# Reshaping a nanobody against a YchJ family protein

The starting design is a nanobody that sits across helices and strands of its target, a YchJ family protein from Sulfurimonadaceae. The structures and binding effects described here, however plausible, are computed predictions rather than measurements.

Target sequence: MSCYCGSDKTYETCCAPYVNGTLPAQHAETLMRARYCAYVLGRGEFLVATTVPARQVPEDADLITAHAKNTSWLKLDILRSVEADSEASVEFKAYYKEADGIMRVHHELSTFIKMEGHWYYDEGEFYHVSIGRNESCPCGSGKKYKKCCGSAV

Starting nanobody: QVQLQESGGGLVQAGGSLRLSCAASGTTKNIFETGWYRQAPGKEREFVATIFFFRMKAYADSVKGRFTISRDNAKNTVYLQMNSLKPEDTAVYYCAVEQFDTENPRVEYHYWGQGTQVTVSS

The two are predicted to dock like this:
């Protein structure tokens, strides 16, 4: 079963070692992919623990887990990844459905900081975007969005 | 029940700064998003900025680079720092929150504050 992050590997060989704390991520994109998998799996504690330490809010773990349970995460597209020695950015689109069955997109530019040899999520800016009605559906069905994941259930 | 109290509005000259506060009280557990909106006379309410639990933030294009949203969890307060204010920023500013139900996170609640007036003179 392919990893939730969209790699060709299984979850167990791709992101699980990072989410489970067995391995530290060596690159910001690796961390970002693991954080996405943690969202899909409702592992809010991982998302708090991998945020810049001075900005961690332990109480957010339960909120993140609750938010993840509301959401069916479908697809991750990494658009751009730029990494320097101690700073990085990863731009991505994450596609999801809520209870109404309509697919929506979360488009974010995330920044990461390396501190004492470890990458941390710094912050994210997200954009209000929509999927065009006549656009090919991001689910990969080959249908237009309006005739596929853009229709209410 | 969440009650929201905005404060920090007022009259300021163009180029000046204000900091708005949105203090939440009551049953504030499970608030996962707080946003700022504004409504100028004769216009529809428009999005200004929002913050989610991860420091995930979004801004309207018209305020990017000038406004900064931030959260102080210890005080249950979200701030909007407004710099380089323009007459076009004149509006009533409202905060709003999204909150999960305690037992069923598929149930969400939405609350609005009463608003605070910001007036930017030229």

The binder's CDR2 loop pairs backbone to backbone with the target strand at Gly124 and Phe126. Side chains from all three CDR loops meet the target's helical stretch around Leu63 and His67. Numbering is sequential along each chain, with no antibody scheme. Each variant is built on the running best, initially the starting design, and its mutations are kept only where stated.

## 1. Ala58Leu

Suppose Ala58Leu is present. Is the nanobody predicted to bind more poorly? Yes, far more poorly. Ala58 in CDR2 rests against target Phe126, and with leucine no reliable complex emerges. The larger side chain probably lacks room.

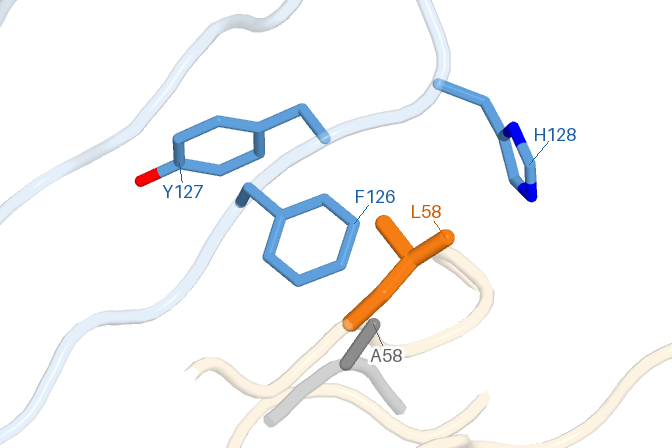
Ala58Leu near target Phe126, Tyr127 and His128, with the old side chain gray, the new one orange and target residues blue. In every panel, a dashed line is a polar contact in that particular model; a bond that most other predictions lack is treated as absent in the text.

## 2. Ile31Phe and Pro105Phe

Do Ile31Phe and Pro105Phe strengthen predicted binding? No, it weakens. CDR1 position 31 only grazes target Leu63 either way. In CDR3, Phe105 keeps proline's contacts with target Ala66 and Asn70 and adds Lys69. Elsewhere, binder Phe47 and Phe53 lose target His128 and His67, respectively, though neither loss clearly explains the result.

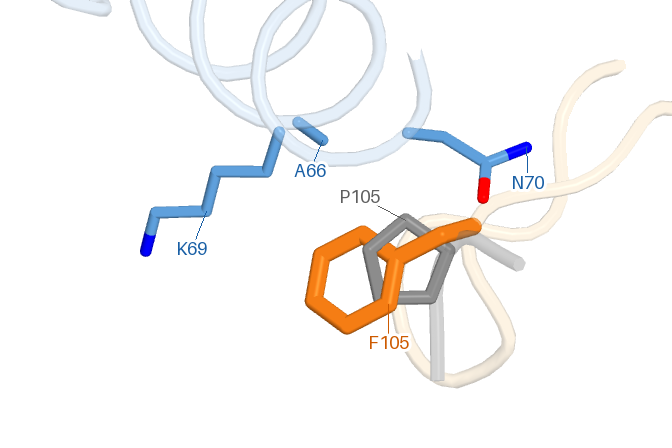
Pro105Phe beside target Ala66, Lys69 and Asn70.

## 3. Ile31Met and Arg55Val

Are Ile31Met and Arg55Val enhancing, neutral or detrimental for modelled affinity? Strongly detrimental. Binder Ile31 hardly reaches the target, whereas binder Arg55 makes a backbone hydrogen bond with target Gly124. Branched valine might disturb that pairing, but the variant cannot be placed reliably enough to tell.

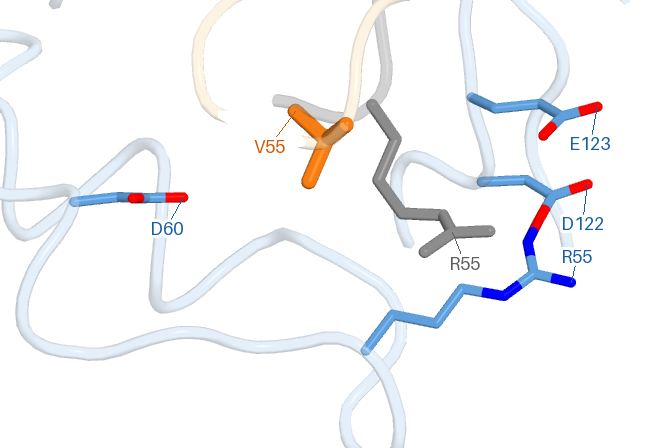
Arg55Val laid onto the earlier pose, near target Arg55, Asp60, Asp122 and Glu123.

## 4. Phe54Arg and Arg55Gly

What is the expected outcome of Phe54Arg and Arg55Gly? Probably much weaker binding. Phe54 in CDR2 lies against target Leu47 and Ile64. Arginine brings charge to that greasy patch, and glycine may loosen the loop, but the variant has no dependable structure to confirm either idea.

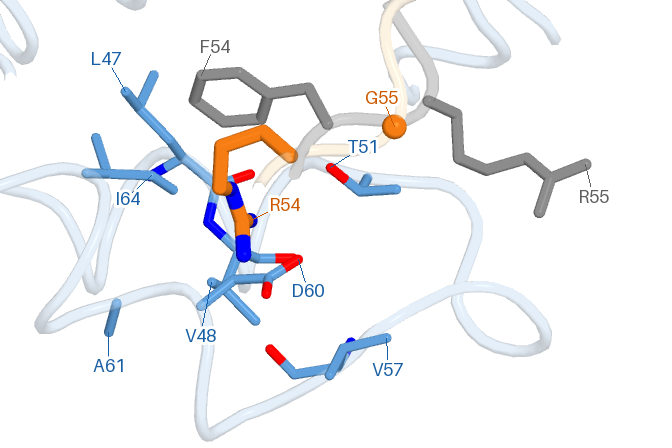
Phe54Arg and Arg55Gly laid onto the earlier pose, near target Leu47, Asp60 and Ile64.

## 5. Phe54Tyr and Phe100Gln

With Phe54Tyr and Phe100Gln, is this a poorer binder in the model? Yes, a poorer one. Tyr54 keeps target Leu47 and Ile64 and adds Tyr39. In CDR3, Gln100 merely brushes target Ala66 and His67, which phenylalanine covers. Lost nonpolar packing is a plausible cause, although the mutations are not separated.

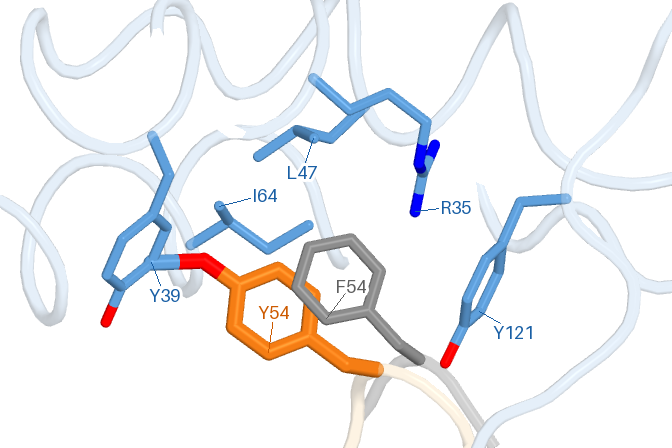
Phe54Tyr among target Tyr39, Leu47 and Ile64.

## 6. Met56Ile and Pro105Leu

Do Met56Ile and Pro105Leu bring stronger predicted binding? No, it roughly matches the running best. Ile56 in CDR2 still meets target Glu108 and Phe126, while Leu105 retains target Ala66 and the backbone hydrogen bond to Asn70. These nonpolar replacements seem to do the same jobs.

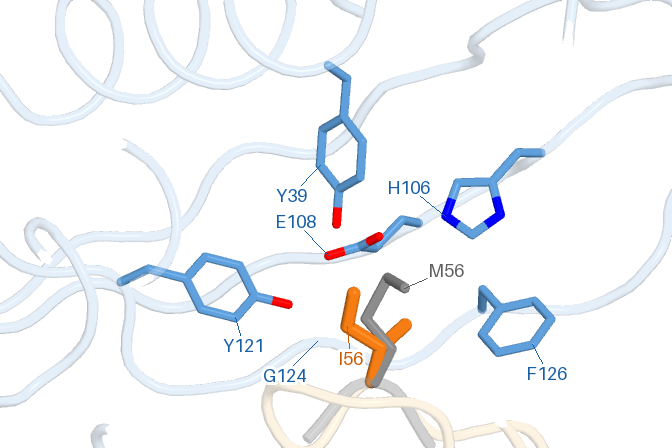
Met56Ile near target Glu108 and Phe126.

## 7. Phe54Trp and Arg55Tyr

Is the computed effect of Phe54Trp and Arg55Tyr enhancing, neutral or detrimental? About neutral. Trp54 leaves target Leu47 and Ile64 for His67. Tyr55 removes a positive charge beside the target's own Arg55, touches Glu123 and keeps the backbone bond to Gly124. Gains and losses may cancel.

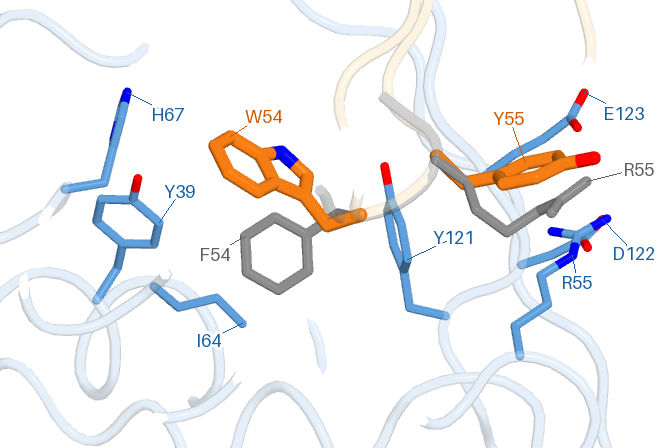
Arg55Tyr and Phe54Trp with target Arg55, Ile64, His67 and Glu123.

## 8. Phe52Ile and Phe53Ser

What is expected of Phe52Ile and Phe53Ser? Probably diminished binding. In CDR2, Ile52 still meets target Phe126, but small, polar Ser53 gives up the ring's packing against target Leu63, Ile64 and His67. That loss seems the likelier cause.

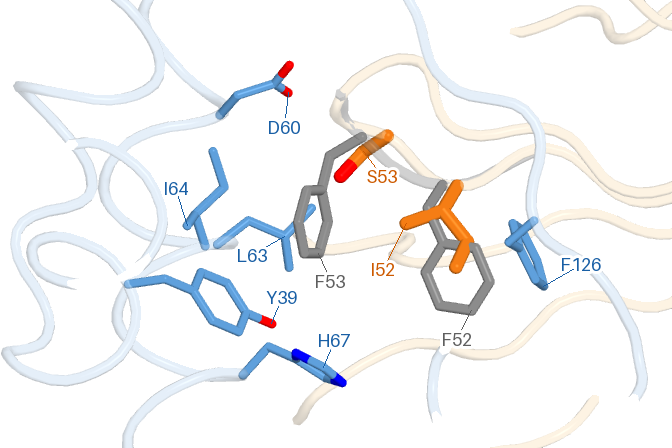
Phe53Ser and Phe52Ile with target Leu63, Ile64, His67 and Phe126.

## 9. Phe54Leu and Arg55Asn

Suppose Phe54Leu and Arg55Asn are present. Is predicted binding poorer? No, it is better, and both join the running best. Leu54 keeps target Leu47 and Ile64 and adds a backbone hydrogen bond to Asp60. Asn55 touches the target only lightly, losing the Gly124 bond, but ends the charge repulsion with target Arg55. That relief may help, yet the valine, glycine and tyrosine variants also remove the charge without a gain.

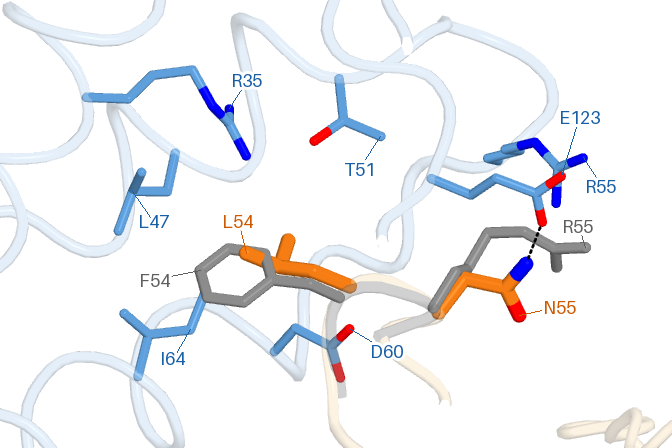
Phe54Leu and Arg55Asn near target Leu47, Arg55, Asp60 and Ile64.

## 10. Phe32Ile and Arg106Leu

Do Phe32Ile and Arg106Leu tighten modelled binding? No, it stays about level. CDR1 position 32 trades target His67 for Leu63, apparently an even exchange, while CDR3 position 106 only skims target Asn70 with either side chain.

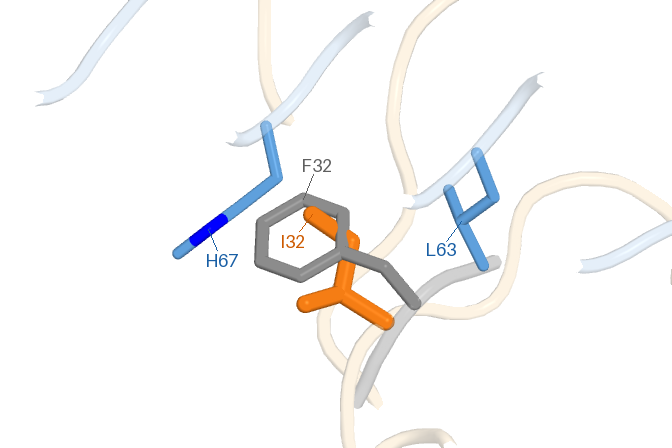
Phe32Ile beside target Leu63 and His67.

## 11. Met56Gln and Phe100Met

Are Met56Gln and Phe100Met enhancing, neutral or detrimental for predicted affinity? Enhancing, and both are kept. Gln56 holds target Phe126 but leaves Glu108. Flexible Met100 adds target Leu63 to Ala66 and His67, perhaps fitting the helix better. Binder Asn55 gains the backbone bond to target Gly124, although binder Leu54 loses target Leu47 and framework Arg71 its salt bridge to target Asp60. Neither mutation can take sole credit.

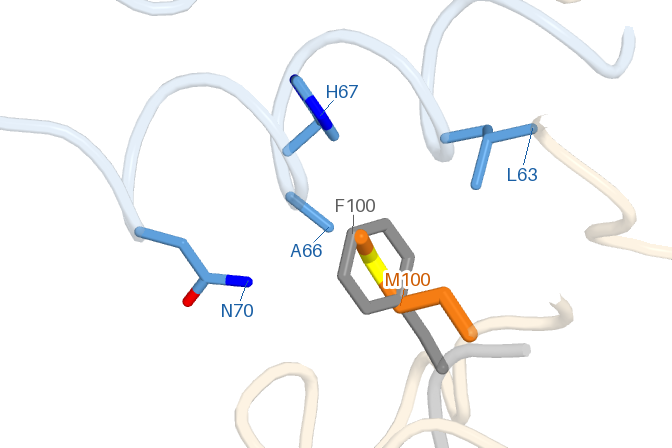
Phe100Met against target Leu63, Ala66, His67 and Asn70.

## 12. Phe52Ile and Met100His

What binding is expected with Phe52Ile and Met100His? Probably unchanged binding. Ile52 stays on target Phe126, but His100 loses methionine's hold on the helix, and binder Pro105 loses its hydrogen bond to target Asn70. The contacts do not explain why this costs so little.

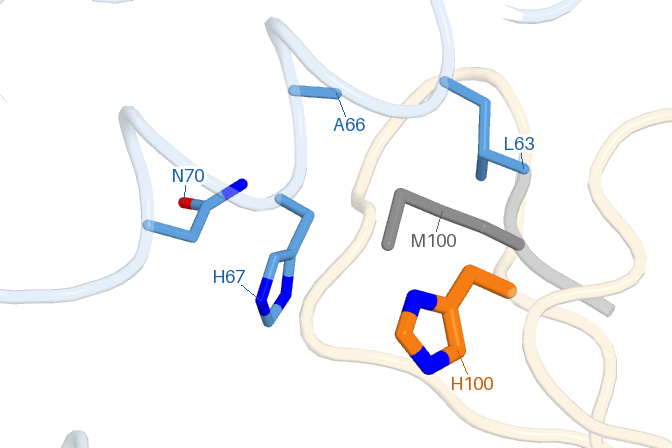
Met100His near target Leu63, Ala66, His67 and Asn70.

## 13. Lys57Leu and Ala58Trp

Given Lys57Leu and Ala58Trp, is a poorer binder predicted? Yes, a far poorer one. CDR2 position 57 loses its salt bridge to target Glu123 and its backbone bonds to Gly124 and Phe126. Trp58 reaches target Tyr145 and Lys146 as well as Phe126, the nanobody shifts, and binder Thr50 and Phe52 come off Phe126. The bulky ring may pry the paired backbones apart.

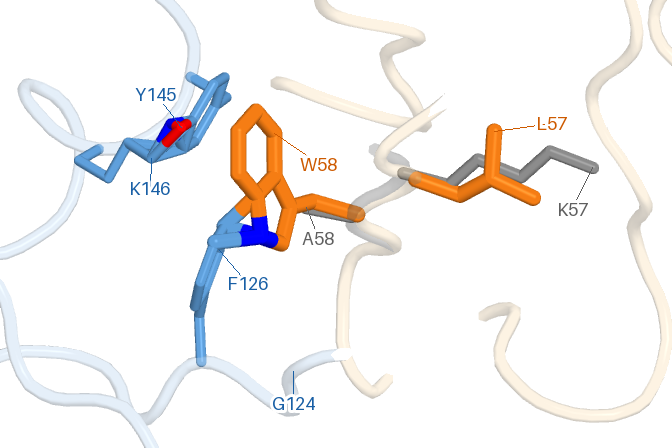
Ala58Trp and Lys57Leu with target Gly124, Phe126, Tyr145 and Lys146, the old binder laid onto the new pose.

## 14. Ala58Leu and Met100Arg

Do Ala58Leu and Met100Arg bring stronger computed binding? No, it weakens sharply. Leu58 touches target Phe126 and His128, but binder Thr50 loses Phe126. Arg100 keeps only target Leu63, dropping Ala66 and His67. Since Ala58Leu alone is already damaging, crowding there is a likely contributor.

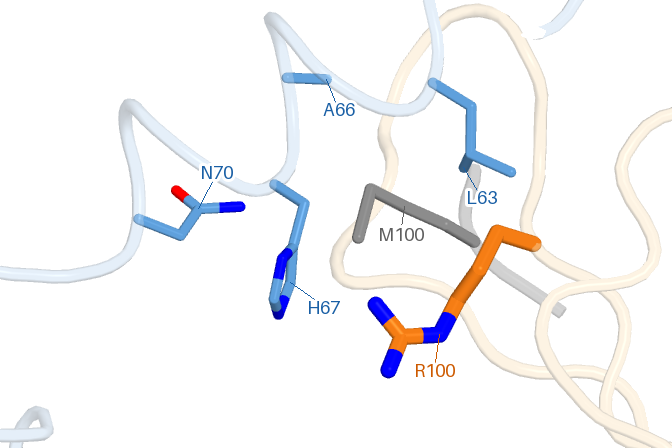
Met100Arg near target Leu63, Ala66, His67 and Asn70.

## 15. Tyr59Phe and Thr102Leu

Is the predicted effect of Tyr59Phe and Thr102Leu enhancing, neutral or detrimental? Enhancing, so both carry forward. CDR2 position 59 lies on target Glu125 with or without its hydroxyl. In CDR3, Thr102 has no lasting contact, whereas leucine reaches target Asp62 and Leu63. This added packing plausibly helps, though it is not tested alone.

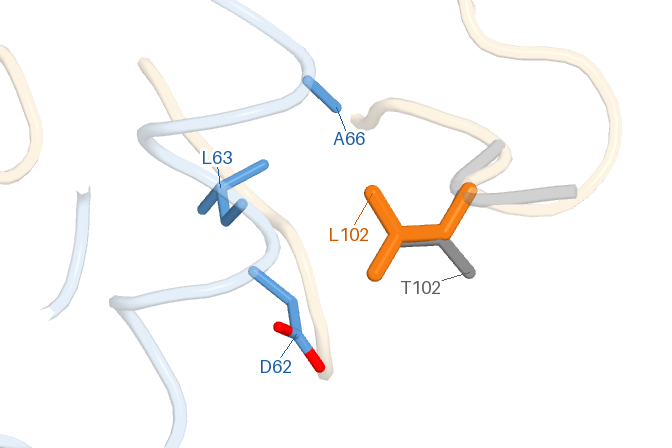
Thr102Leu beside target Asp62, Leu63 and Ala66.

## 16. Phe52Leu and Leu102Glu

What is the expected result of Phe52Leu and Leu102Glu? Probably weaker binding. Leu52 still rests on target Phe126, but Glu102 lets go of target Asp62 and Leu63. A negative side chain presumably suits neither the acidic neighbor nor the greasy one.

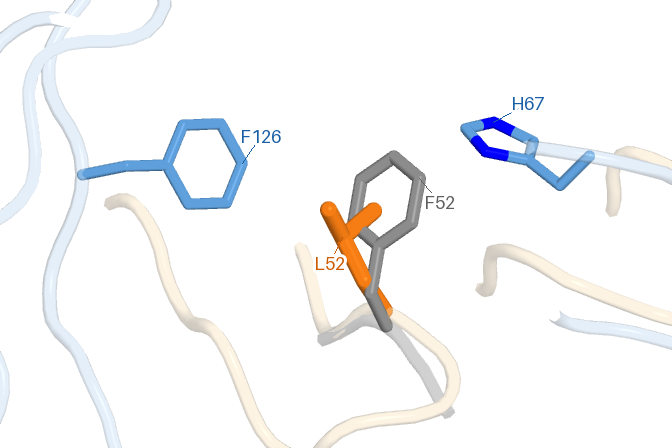
Phe52Leu with target His67 and Phe126.

## 17. Lys57Phe

Suppose Lys57Phe is present. Is modelled binding poorer? No, about as good as before. The salt bridge to target Glu123 disappears, but the ring lies along Glu123, Gly124 and Glu125, and the backbone bonds to Gly124 and Phe126 survive. Backbone pairing appears to matter more here than charge.

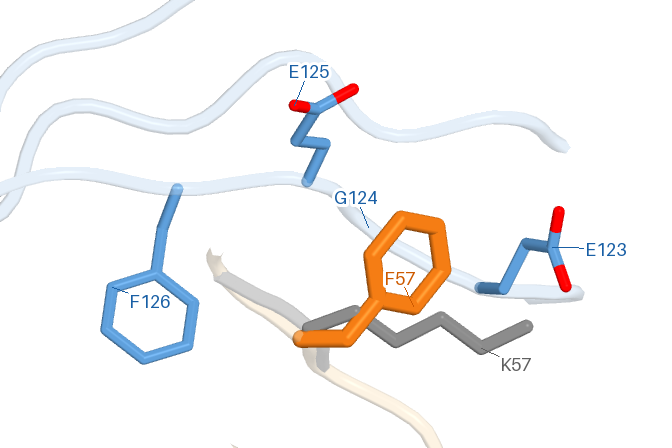
Lys57Phe along target Glu123, Gly124, Glu125 and Phe126.

## 18. Phe53Ile

Does Phe53Ile bring stronger predicted binding than the running best? Yes, and it is kept. Isoleucine retains target Leu63 and exchanges Ile64 and His67 for Asp60. The contacts alone do not explain the gain, but a compact nonpolar side chain may fit more easily than a ring while supplying packing that serine cannot.

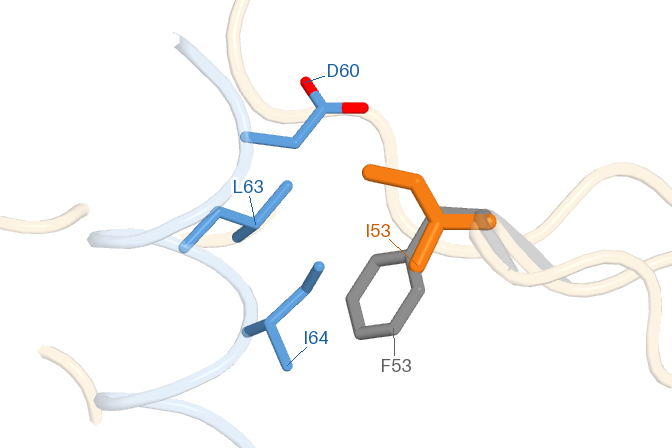
Phe53Ile near target Asp60, Leu63 and Ile64, the old binder laid onto the new pose.

## What does this target want from a binder?

The overall best design carries Phe53Ile, Phe54Leu, Arg55Asn, Met56Gln, Tyr59Phe, Phe100Met and Thr102Leu. It is predicted to bind far better than the start, with a confidently modelled interface.

Final nanobody: QVQLQESGGGLVQAGGSLRLSCAASGTTKNIFETGWYRQAPGKEREFVATIFILNQKAFADSVKGRFTISRDNAKNTVYLQMNSLKPEDTAVYYCAVEQMDLENPRVEYHYWGQGTQVTVSS

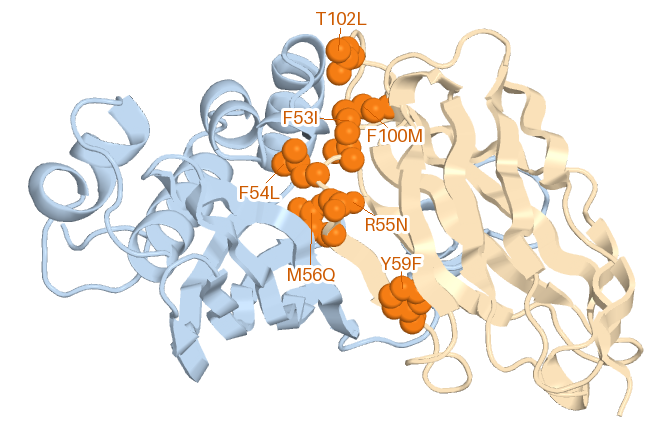
The final complex, with the target pale blue, the binder pale orange and side chains that differ from the start as orange spheres.

Along the target strand, the predictions favor backbone pairing from binder positions 55 and 57 to Gly124 and Phe126, with a small alanine at 58 and a nonpolar residue at 52 against Phe126. Neutral polar side chains suit 55 and 56: in the final model, binder Asn55 hydrogen bonds to the backbone of target Asp122, and binder Gln56 to target Tyr39.

On the helical surface around target Leu63 and Ile64, they favor medium-sized nonpolar side chains: binder Ile53, Leu54, Met100 and Leu102. Only Ile53 shows its benefit in isolation.

The predictions argue most clearly against bulk at binder position 58. Less certainly, since the mutations come in pairs, they disfavor charge at 54, 100 or 102, serine at 53, and valine or glycine at 55.